The target was a DUF6036 domain-containing protein from Actinomycetota, possibly a single domain of it.

Target sequence: MSREPGALDFYGLLRTLLEHDAEFVLIGGFALGFHGVPRGTKDVDIVPDPNPANMTRLWGALESLEASPVEHADRAFEGGNSAYDTRLGRLDLMPDVIGVESYEELRANAVKAELRELGRPIWIAGRDDLVTMKQEAGRPQDLIDVQALRMAEGLEE

Starting minibinder sequence: MEDYYIGDNLRIQPATIDGVDRYYVRVRSNNEVLMYTLRPDDPDFDEIVAEFEEAYREAEGDPDALLERVEALLAAAAR

Backbone model:
């Protein structure tokens, strides 16, 4: 029985992942926000550490979230990217996002964010990696995001 | 650094990003969340907060209108 998607609870989603000791890097619209690009987003996008022990912990977190695979989505999710409707909103699991050579490189370039409500740090994709991912996706909105990331960098001086 | 709350949908809270203190803005609409960061030493900080309060009043309880108005304000401020 599929659960209807709940309203996005960003903190609750991330907190559940952290409580299960999942290792991941935040990408997508939330990552843009941390780099000064204001964007409304409907989901949380993460790149998980592909390490089997980490994937086991991540599956445990997904079970706790009562996650259901998105069934009307493309079948490209096997061994690749997938999306889940959870009781706390949509979570996109993106191990094969184009523009990322390896989790290790993404994580090495990531920035640490400490939000008081989480109680533990999260890792946000670095600006250059976000630009690369957007350029590889190449949709009109992605190219707009690239320009916005570059403008935000210039304002930080 | 203090928390700022504007209605139920807009929060401005302290965060540390890459070791640097920032304000983290979060706006929740019906199906979206907008996130943004502000410098605590932004000379326009009080004006920005006042503009968020005006956007909240103008949205008249419509959380999607609030998110749109805040997004537009932040895009203009980034210039």
């Amino acid at each position: 029985m599929s659960r209807e998607p709940g309203a996005l609870d960003f903190y609750g989603l991330l907190r559940t992942l952290l409580e299960h000791d999942a290792e991941f890097v935040l990408i997508g619209g939330f990552a843009l926000g941390f780099h000064g690009v204001p964007r409304g987003t409907k989901d949380v996008d993460i790149v998980p550490d592909p390490n089997p022990a980490n994937m086991t912990r991540l599956w445990g977190a997904l079970e706790s979230l009562e996650a259901s695979p998105v069934e009307h989505a493309d079948r490209a999710f096997e061994g690749g990217n997938s999306a889940y409707d959870t009781r706390l909103g949509r979570l996109d699991l993106m191990p094969d996002v184009i523009g990322v050579e390896s989790y290790e490189e993404l994580r090495a370039n990531a920035v640490k964010a400490e939000l008081r409500e989480l109680g533990r740090p999260i890792w946000i994709a670095g600006r250059d990696d976000l630009v690369t991912m957007k350029q590889e996706a190449g949709r009109p909105q992605d190219l707009i995001d690239v320009q916005a990331l570059r403008m935000a960098e210039g304002l930080e001086e | 650094m203090e928390d700022y709350y504007i209605g139920d949908n807009l929060r401005i809270q302290p965060a540390t990003i890459d070791g640097v203190d920032r304000y983290y803005v979060r706006v929740r609409s019906n199906n979206e969340v907008l996130m943004y960061t502000l410098r605590p030493d932004d000379p326009d900080f009080d004006e920005i907060v006042a503009e968020f309060e005006e956007a909240y009043r103008e949205a008249e309880g419509d959380p999607d209108a609030l998110l749109e108005r805040v997004e537009a304000l932040l895009a203009a401020a980034a210039r």

All structures and effects on binding described here were computed, and none has been tested experimentally.

The mutant p.Asp3Tyr/p.Arg39Lys was disfavored by the calculation, leaving the starting design as the incumbent. Both positions lay in binder loops. Tyrosine gave up the salt bridge from Asp3 to target Arg116 and only grazed target Glu117. Lysine kept the charge at 39 and touched the target's Leu155 and Glu156 lightly, offering little apparent compensation.

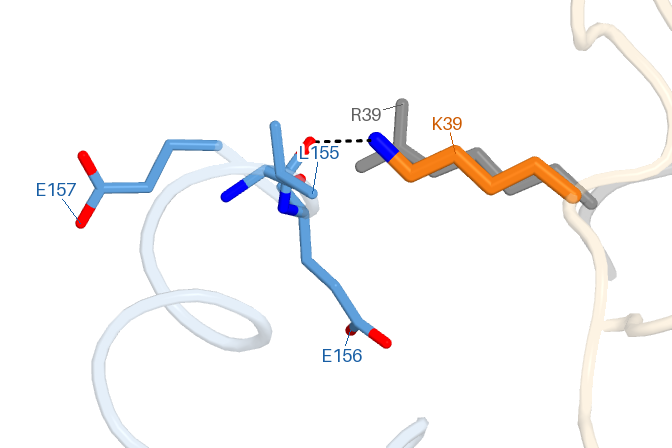
Close-up of p.Arg39Lys near target Leu155, Glu156 and Glu157, with the old side chain gray, the new one orange and target residues blue. Each close-up shows one of several predicted models, with close polar atoms joined by dashes; only those that persist from model to model count as bonds in the text.

With p.Asp3Ser/p.Tyr36His, the modelled interface was essentially unchanged, and the incumbent stayed. Serine made no lasting target contact, while histidine, on binder strand 4, lay against target Gly36 and Pro38 as tyrosine had. The bridge to target Arg116 thus seemed dispensable here, perhaps offset by a new one between binder Arg26 and target Glu117.

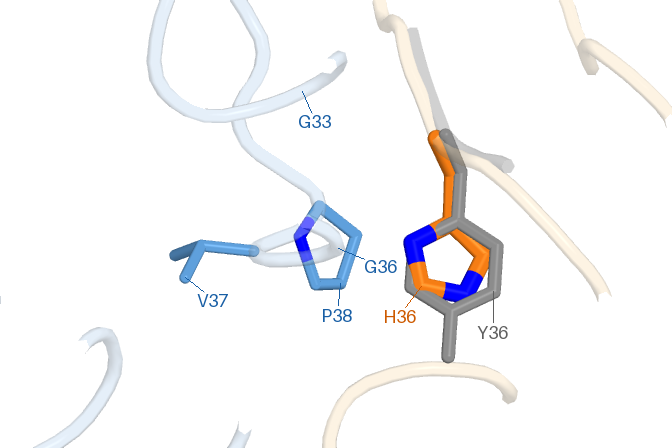
The mutation p.Tyr36His beside target Gly33, Gly36, Val37 and Pro38.

The pair p.Leu34Gln/p.Arg39Asn underperformed in silico and was dropped. On binder strand 4, glutamine kept leucine's contact with target Arg39 and added Gly40, while the shorter, neutral Asn39 lost a faint contact with target Glu156. Either reduced hydrophobicity at 34 or the missing charge at 39 could have been responsible.

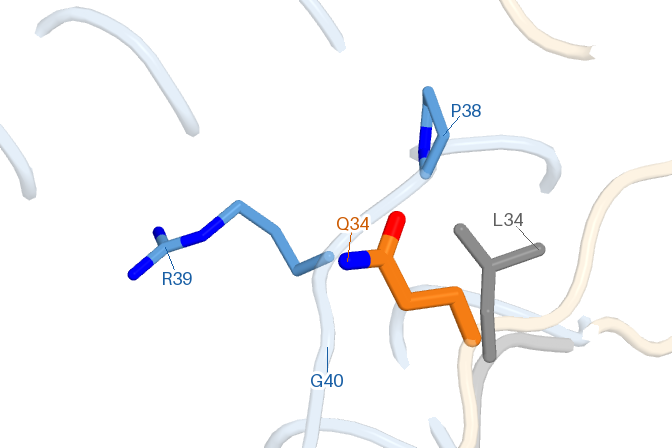
The mutation p.Leu34Gln with target Pro38, Arg39 and Gly40.

The modelled interface deteriorated with p.Thr16Gln/p.Arg22Phe. Binder residue 16, on strand 2, kept its backbone hydrogen bond to target Glu114, although glutamine generally suits a strand less well than threonine. On strand 3, phenylalanine lost arginine's light contact with target Glu156, plausibly removing a useful attraction between opposite charges.

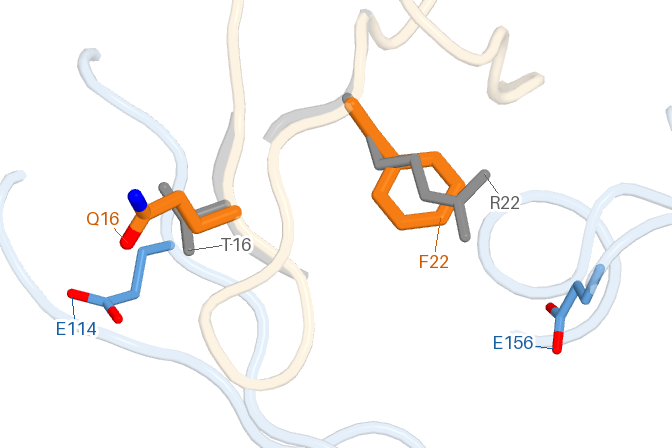
The mutations p.Thr16Gln/p.Arg22Phe with target Glu114 and Glu156.

The calculation disfavored p.Val33Leu/p.Leu34Ile, two conservative changes on binder strand 4. Leu33 retained valine's contacts with the target's Leu8 and Phe30 and its backbone bond to Thr41, and also reached Phe10. Ile34 extended from target Arg39 to Pro38 and Gly40. These broader contacts did not explain the result.

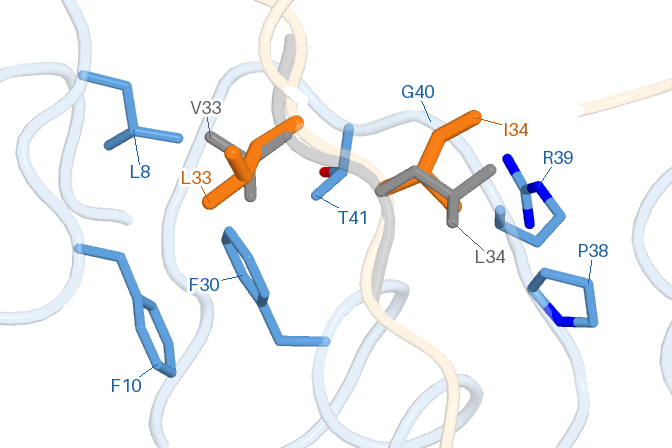
The mutations p.Val33Leu/p.Leu34Ile among target Leu8, Phe10, Phe30 and Pro38 to Thr41.

On its own, p.Asp3Arg underperformed the incumbent in silico. The binder's loop residue exchanged a salt bridge to target Arg116 for one to Glu117, but now held a positive charge close to Arg116. Since the serine-containing mutant had tolerated losing the original bridge, repulsion was the likelier cause.

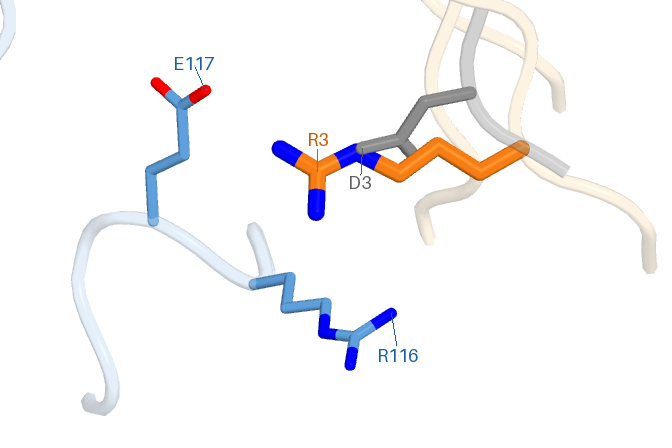
The mutation p.Asp3Arg beside target Arg116 and Glu117.

The mutant p.Ile17Leu/p.Arg26Phe was favored by the calculation and became the incumbent. On binder strand 2, residue 17 shifted from target Phe34 to Val111 and Ala113. On strand 3, where arginine had rested against target Tyr11, phenylalanine met Phe10, Tyr11 and Phe30 together. Both placed nonpolar side chains against largely nonpolar surfaces, a plausible benefit, though their shares could not be separated.

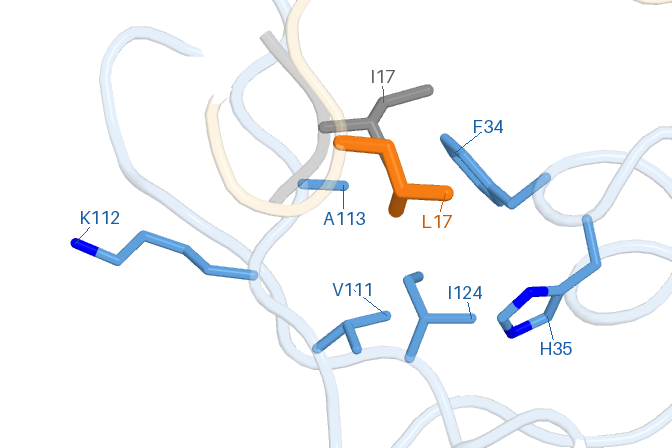
The mutation p.Ile17Leu with target Phe34, His35, Val111, Lys112, Ala113 and Ile124.

Introducing p.Arg11Gln made no appreciable difference in silico, and it was not kept. Arg11, on binder strand 2, had formed a salt bridge with target Glu117, whereas glutamine merely brushed the target's Tyr11 and Glu117. That bridge apparently contributed little, as often happens when water competes for charged groups.

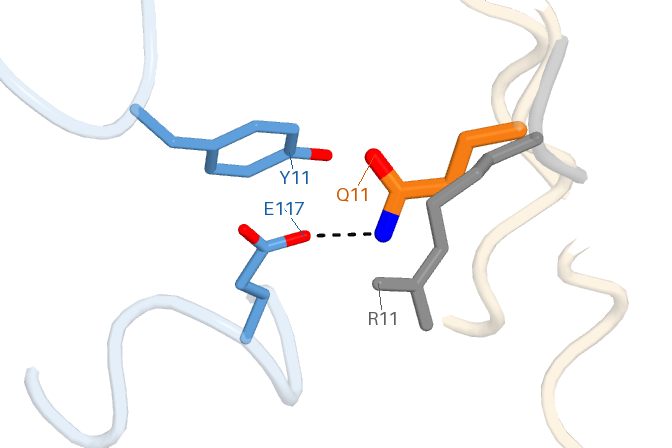
The mutation p.Arg11Gln near target Tyr11 and Glu117.

With p.Arg22Asp, the modelled interface deteriorated sharply. In the incumbent, binder Arg22 formed a salt bridge with target Glu156; aspartate, short and of the same charge as that partner, made no stable contact. Hydrogen bonds from binder Tyr24, Thr37 and Arg39 to the target backbone also disappeared, suggesting that the charge reversal unsettled a whole neighborhood.

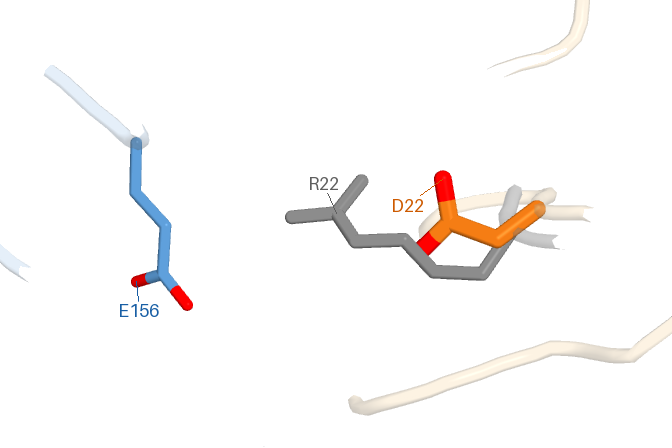
The mutation p.Arg22Asp opposite target Glu156.

The combination p.Asp3Pro/p.Phe26Trp was disfavored by the calculation. Proline replaced the binder's salt bridge to target Arg116 with a glancing contact to Glu117. Tryptophan, despite its larger ring system, kept only Tyr11 of the target aromatics that phenylalanine had reached. It may have fitted that cluster poorly, although proline could also have contributed.

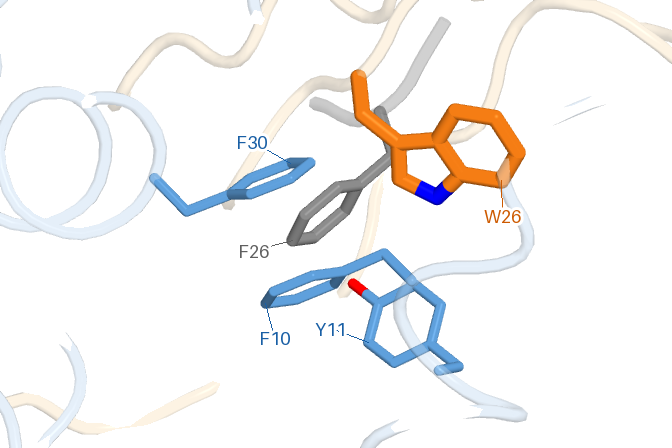
The mutation p.Phe26Trp with target Phe10, Tyr11 and Phe30.

In silico, p.Ala15Arg/p.Asn30Val underperformed by a wide margin. Ala15, on binder strand 2, had sat against target Leu115. Arginine kept that contact and bridged to target Glu117, but approached the like-charged Arg116, and binder Arg11 lost its own bridge. Crowded positive charge seemed the likelier problem, since binder loop residue 30 scarcely met the target as either asparagine or valine.

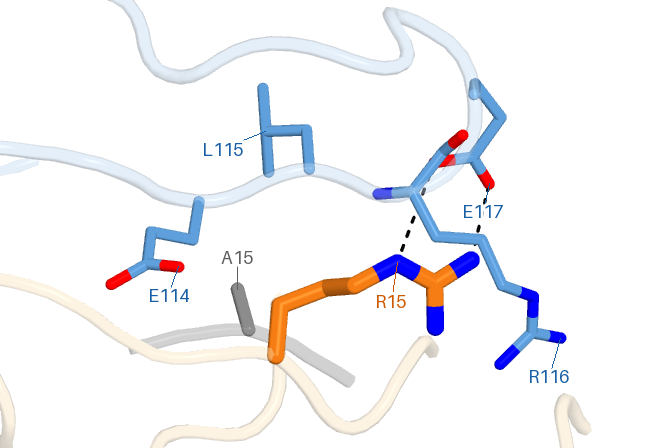
The mutation p.Ala15Arg beside target Glu114, Leu115, Arg116 and Glu117.

The calculation strongly disfavored p.Leu17Glu/p.Leu74Val. Glutamate at binder position 17 kept contact with target Val111 but lost Ala113, bringing a carboxylate to a nonpolar patch where shedding water was probably costly. Val74, on binder helix 2, sat more firmly against target Pro38 than leucine had, so the contacts pointed toward position 17 without isolating it.

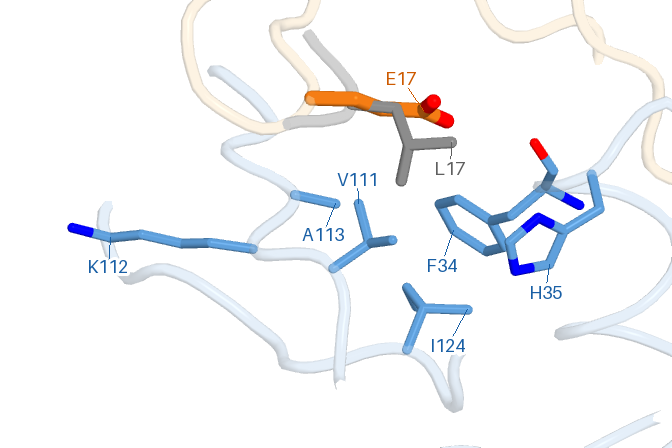
The mutation p.Leu17Glu with target Phe34, His35, Val111, Lys112, Ala113 and Ile124.

The modelled interface deteriorated under p.Asn30Gly/p.Leu34Pro. Glycine removed the binder loop's faint contacts with target Gly6 and Ala7, and Pro34 kept target Gly40 but lost Arg39. Proline lacks a backbone amide hydrogen and tends to disrupt strands, so it may have disturbed strand 4, while glycine may have loosened the loop.

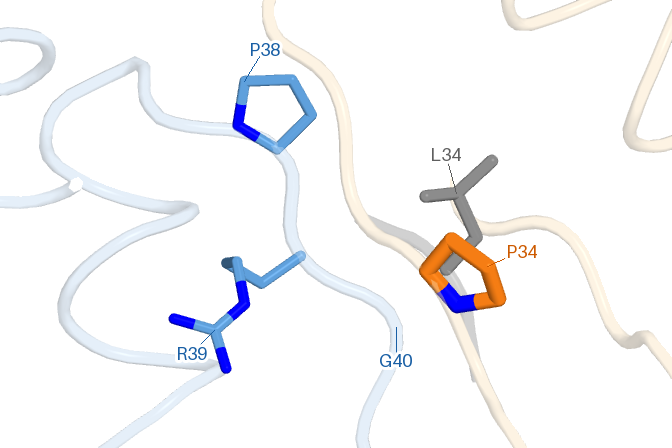
The mutation p.Leu34Pro against target Pro38, Arg39 and Gly40.

The mutant p.Phe26Ser/p.Arg39His also underperformed in silico. Small, polar serine withdrew from the target's aromatic cluster, retaining just a trace of contact with Tyr11. Histidine lay against target Glu156 but lost the hydrogen bonds that binder Arg39 had made to the backbone of Leu155 and Glu156. Either loss could have accounted for the decline.

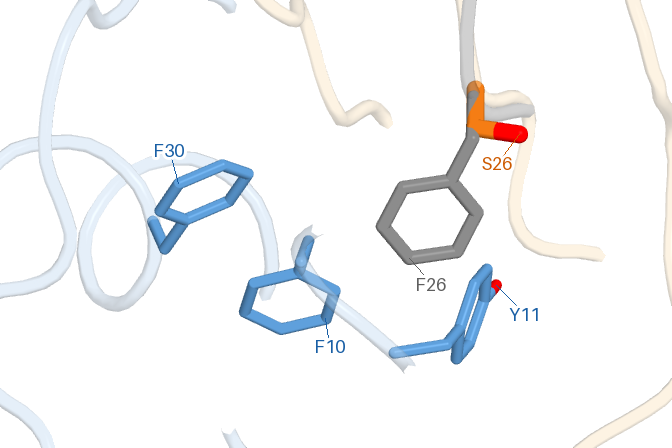
The mutation p.Phe26Ser facing target Phe10, Tyr11 and Phe30.

The single mutation p.Tyr36Val outperformed the incumbent in silico and replaced it. Tyrosine had leaned on target Pro38, whereas valine made no persistent target contact in this model, so contacts did not explain the gain. One possibility was that valine, branched at its beta carbon and well suited to strands, steadied binder strand 4.

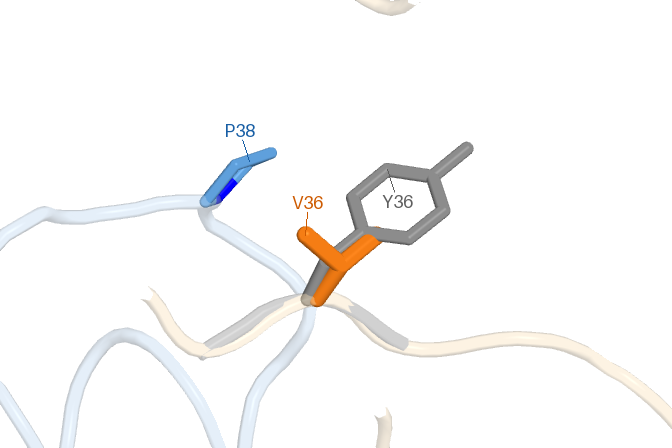
The mutation p.Tyr36Val near target Pro38.

With p.Gln13Leu/p.Tyr24Leu, the modelled interface improved, and both mutations were carried forward. On binder strand 2, Gln13 had hydrogen-bonded to the target's Tyr11, Arg116 and Glu117; leucine simply rested against Glu117. On strand 3, Leu24 preserved tyrosine's packing with target Phe34 and Leu115 but lost its hydrogen bond to the Phe34 backbone. Those bonds may not have repaid the cost of taking polar groups out of water.

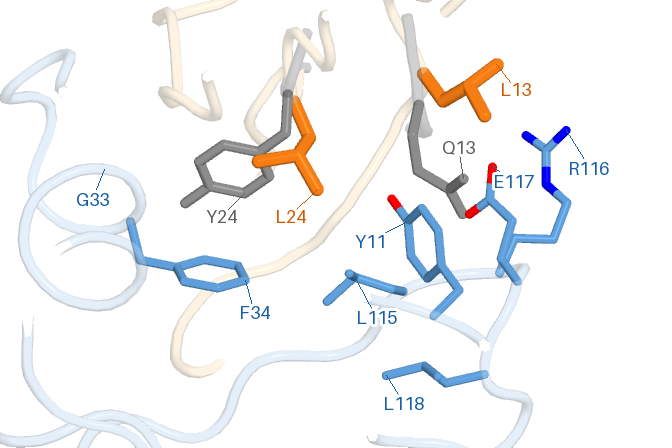
The mutations p.Gln13Leu/p.Tyr24Leu with target Tyr11, Gly33, Phe34 and Leu115 to Leu118.

The calculation was indifferent to p.Thr37Lys, so threonine remained. On binder strand 4, lysine preserved the backbone bond to target Gly33 but gave up threonine's side-chain bonds to the backbone of Gly33 and Phe34. It gained a salt bridge to target Glu156 while nearing the like-charged Arg127, and these effects perhaps cancelled.

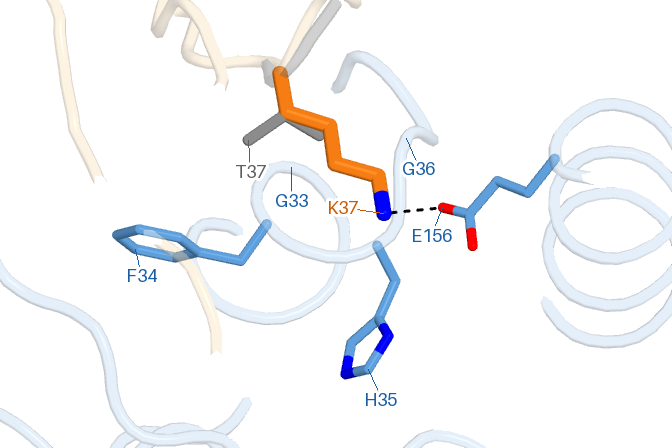
The mutation p.Thr37Lys with target Gly33 to Gly36 and Glu156.

The pair p.Ala15Met/p.Glu71Ile was favored by the calculation and became the incumbent. Binder Ala15 had by then only skimmed target Glu114 and Leu115, whereas the longer, flexible methionine settled against Phe34, Ala113 and Leu115. Residue 71, on binder helix 2, stayed marginal, with isoleucine just grazing target Gly40. Fuller hydrophobic packing at 15 was the more visible explanation, though it was not tested alone.

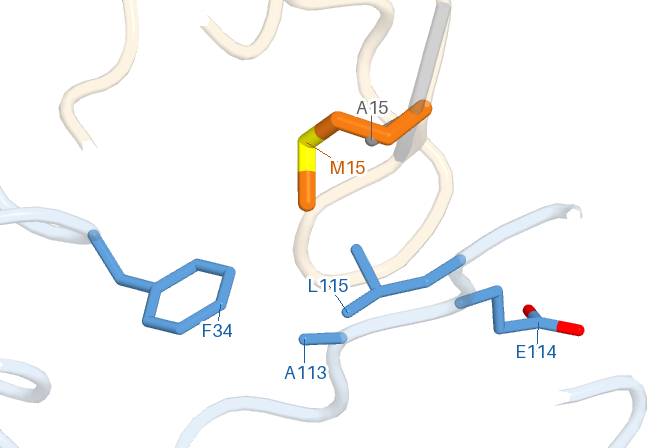
The mutation p.Ala15Met among target Phe34, Ala113, Glu114 and Leu115.

The modelled interface deteriorated markedly with p.Asp3Tyr/p.Thr37Tyr. Binder Tyr3 lay against target Arg116 without a salt bridge. Tyr37 touched target Phe34, His35 and Gly36 and hydrogen-bonded to Glu156, but lost all of threonine's bonds to the target backbone, including the main-chain link to Gly33 that lysine had preserved. The bulky ring may have displaced strand 4, although position 3 could have shared the cost.

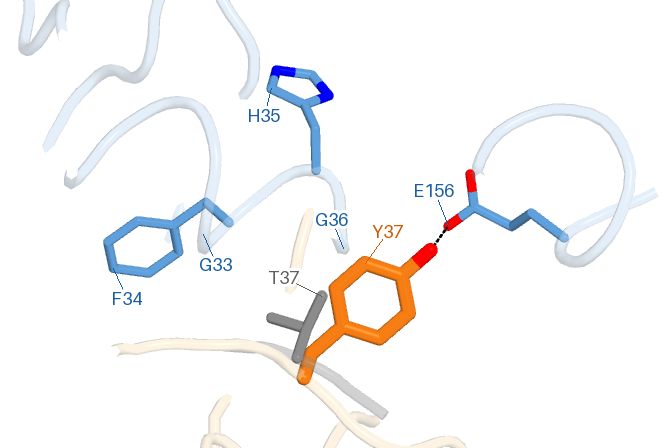
The mutation p.Thr37Tyr with target Gly33 to Gly36 and Glu156.

The best design overall carried p.Gln13Leu/p.Ala15Met/p.Ile17Leu/p.Tyr24Leu/p.Arg26Phe/p.Tyr36Val/p.Glu71Ile. It far outperformed the starting design in silico, and its interface was predicted with confidence.

Final minibinder sequence: MEDYYIGDNLRILPMTLDGVDRYLVFVRSNNEVLMVTLRPDDPDFDEIVAEFEEAYREAEGDPDALLERVIALLAAAAR

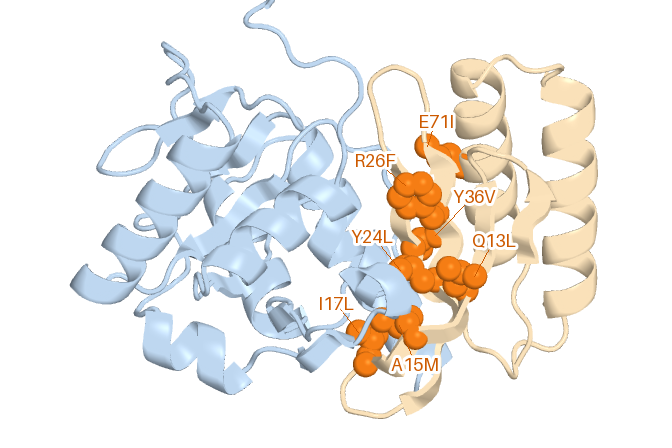
The final complex, with the target pale blue, the binder pale orange and side chains that differ from the start as orange spheres.

Against this target, the predictions favored a binder sheet with a hydrophobic face. Binder Met15, Leu17 and Leu24 covered the target patch of Phe34, Val111, Ala113 and Leu115, with Leu13 nearby against Glu117. Binder Phe26, Val33 and Met35 shared the target's Leu8, Phe10, Tyr11 and Phe30. Backbone hydrogen bonds secured this face, linking binder 16 to target Glu114, 18 to Lys112, 33 to Thr41 and 37 to Gly33. Along strand 4, the calculation preferred leucine at 34 and valine at 36, and accepted threonine or lysine at 37. Near target Glu156 it favored arginine at 22, and probably at 39, whereas the salt bridges from binder 3 and 11 appeared less important.

The clearest things to avoid were a negative charge at binder 22 and a positive one beside target Arg116. Mutants with two changes also cautioned against charge at 15 or 17, tryptophan or serine at 26, proline at 34 and a bulky ring at 37. Overall, the predictions favored well-fitted nonpolar side chains and intact backbone pairing over extra polar contacts.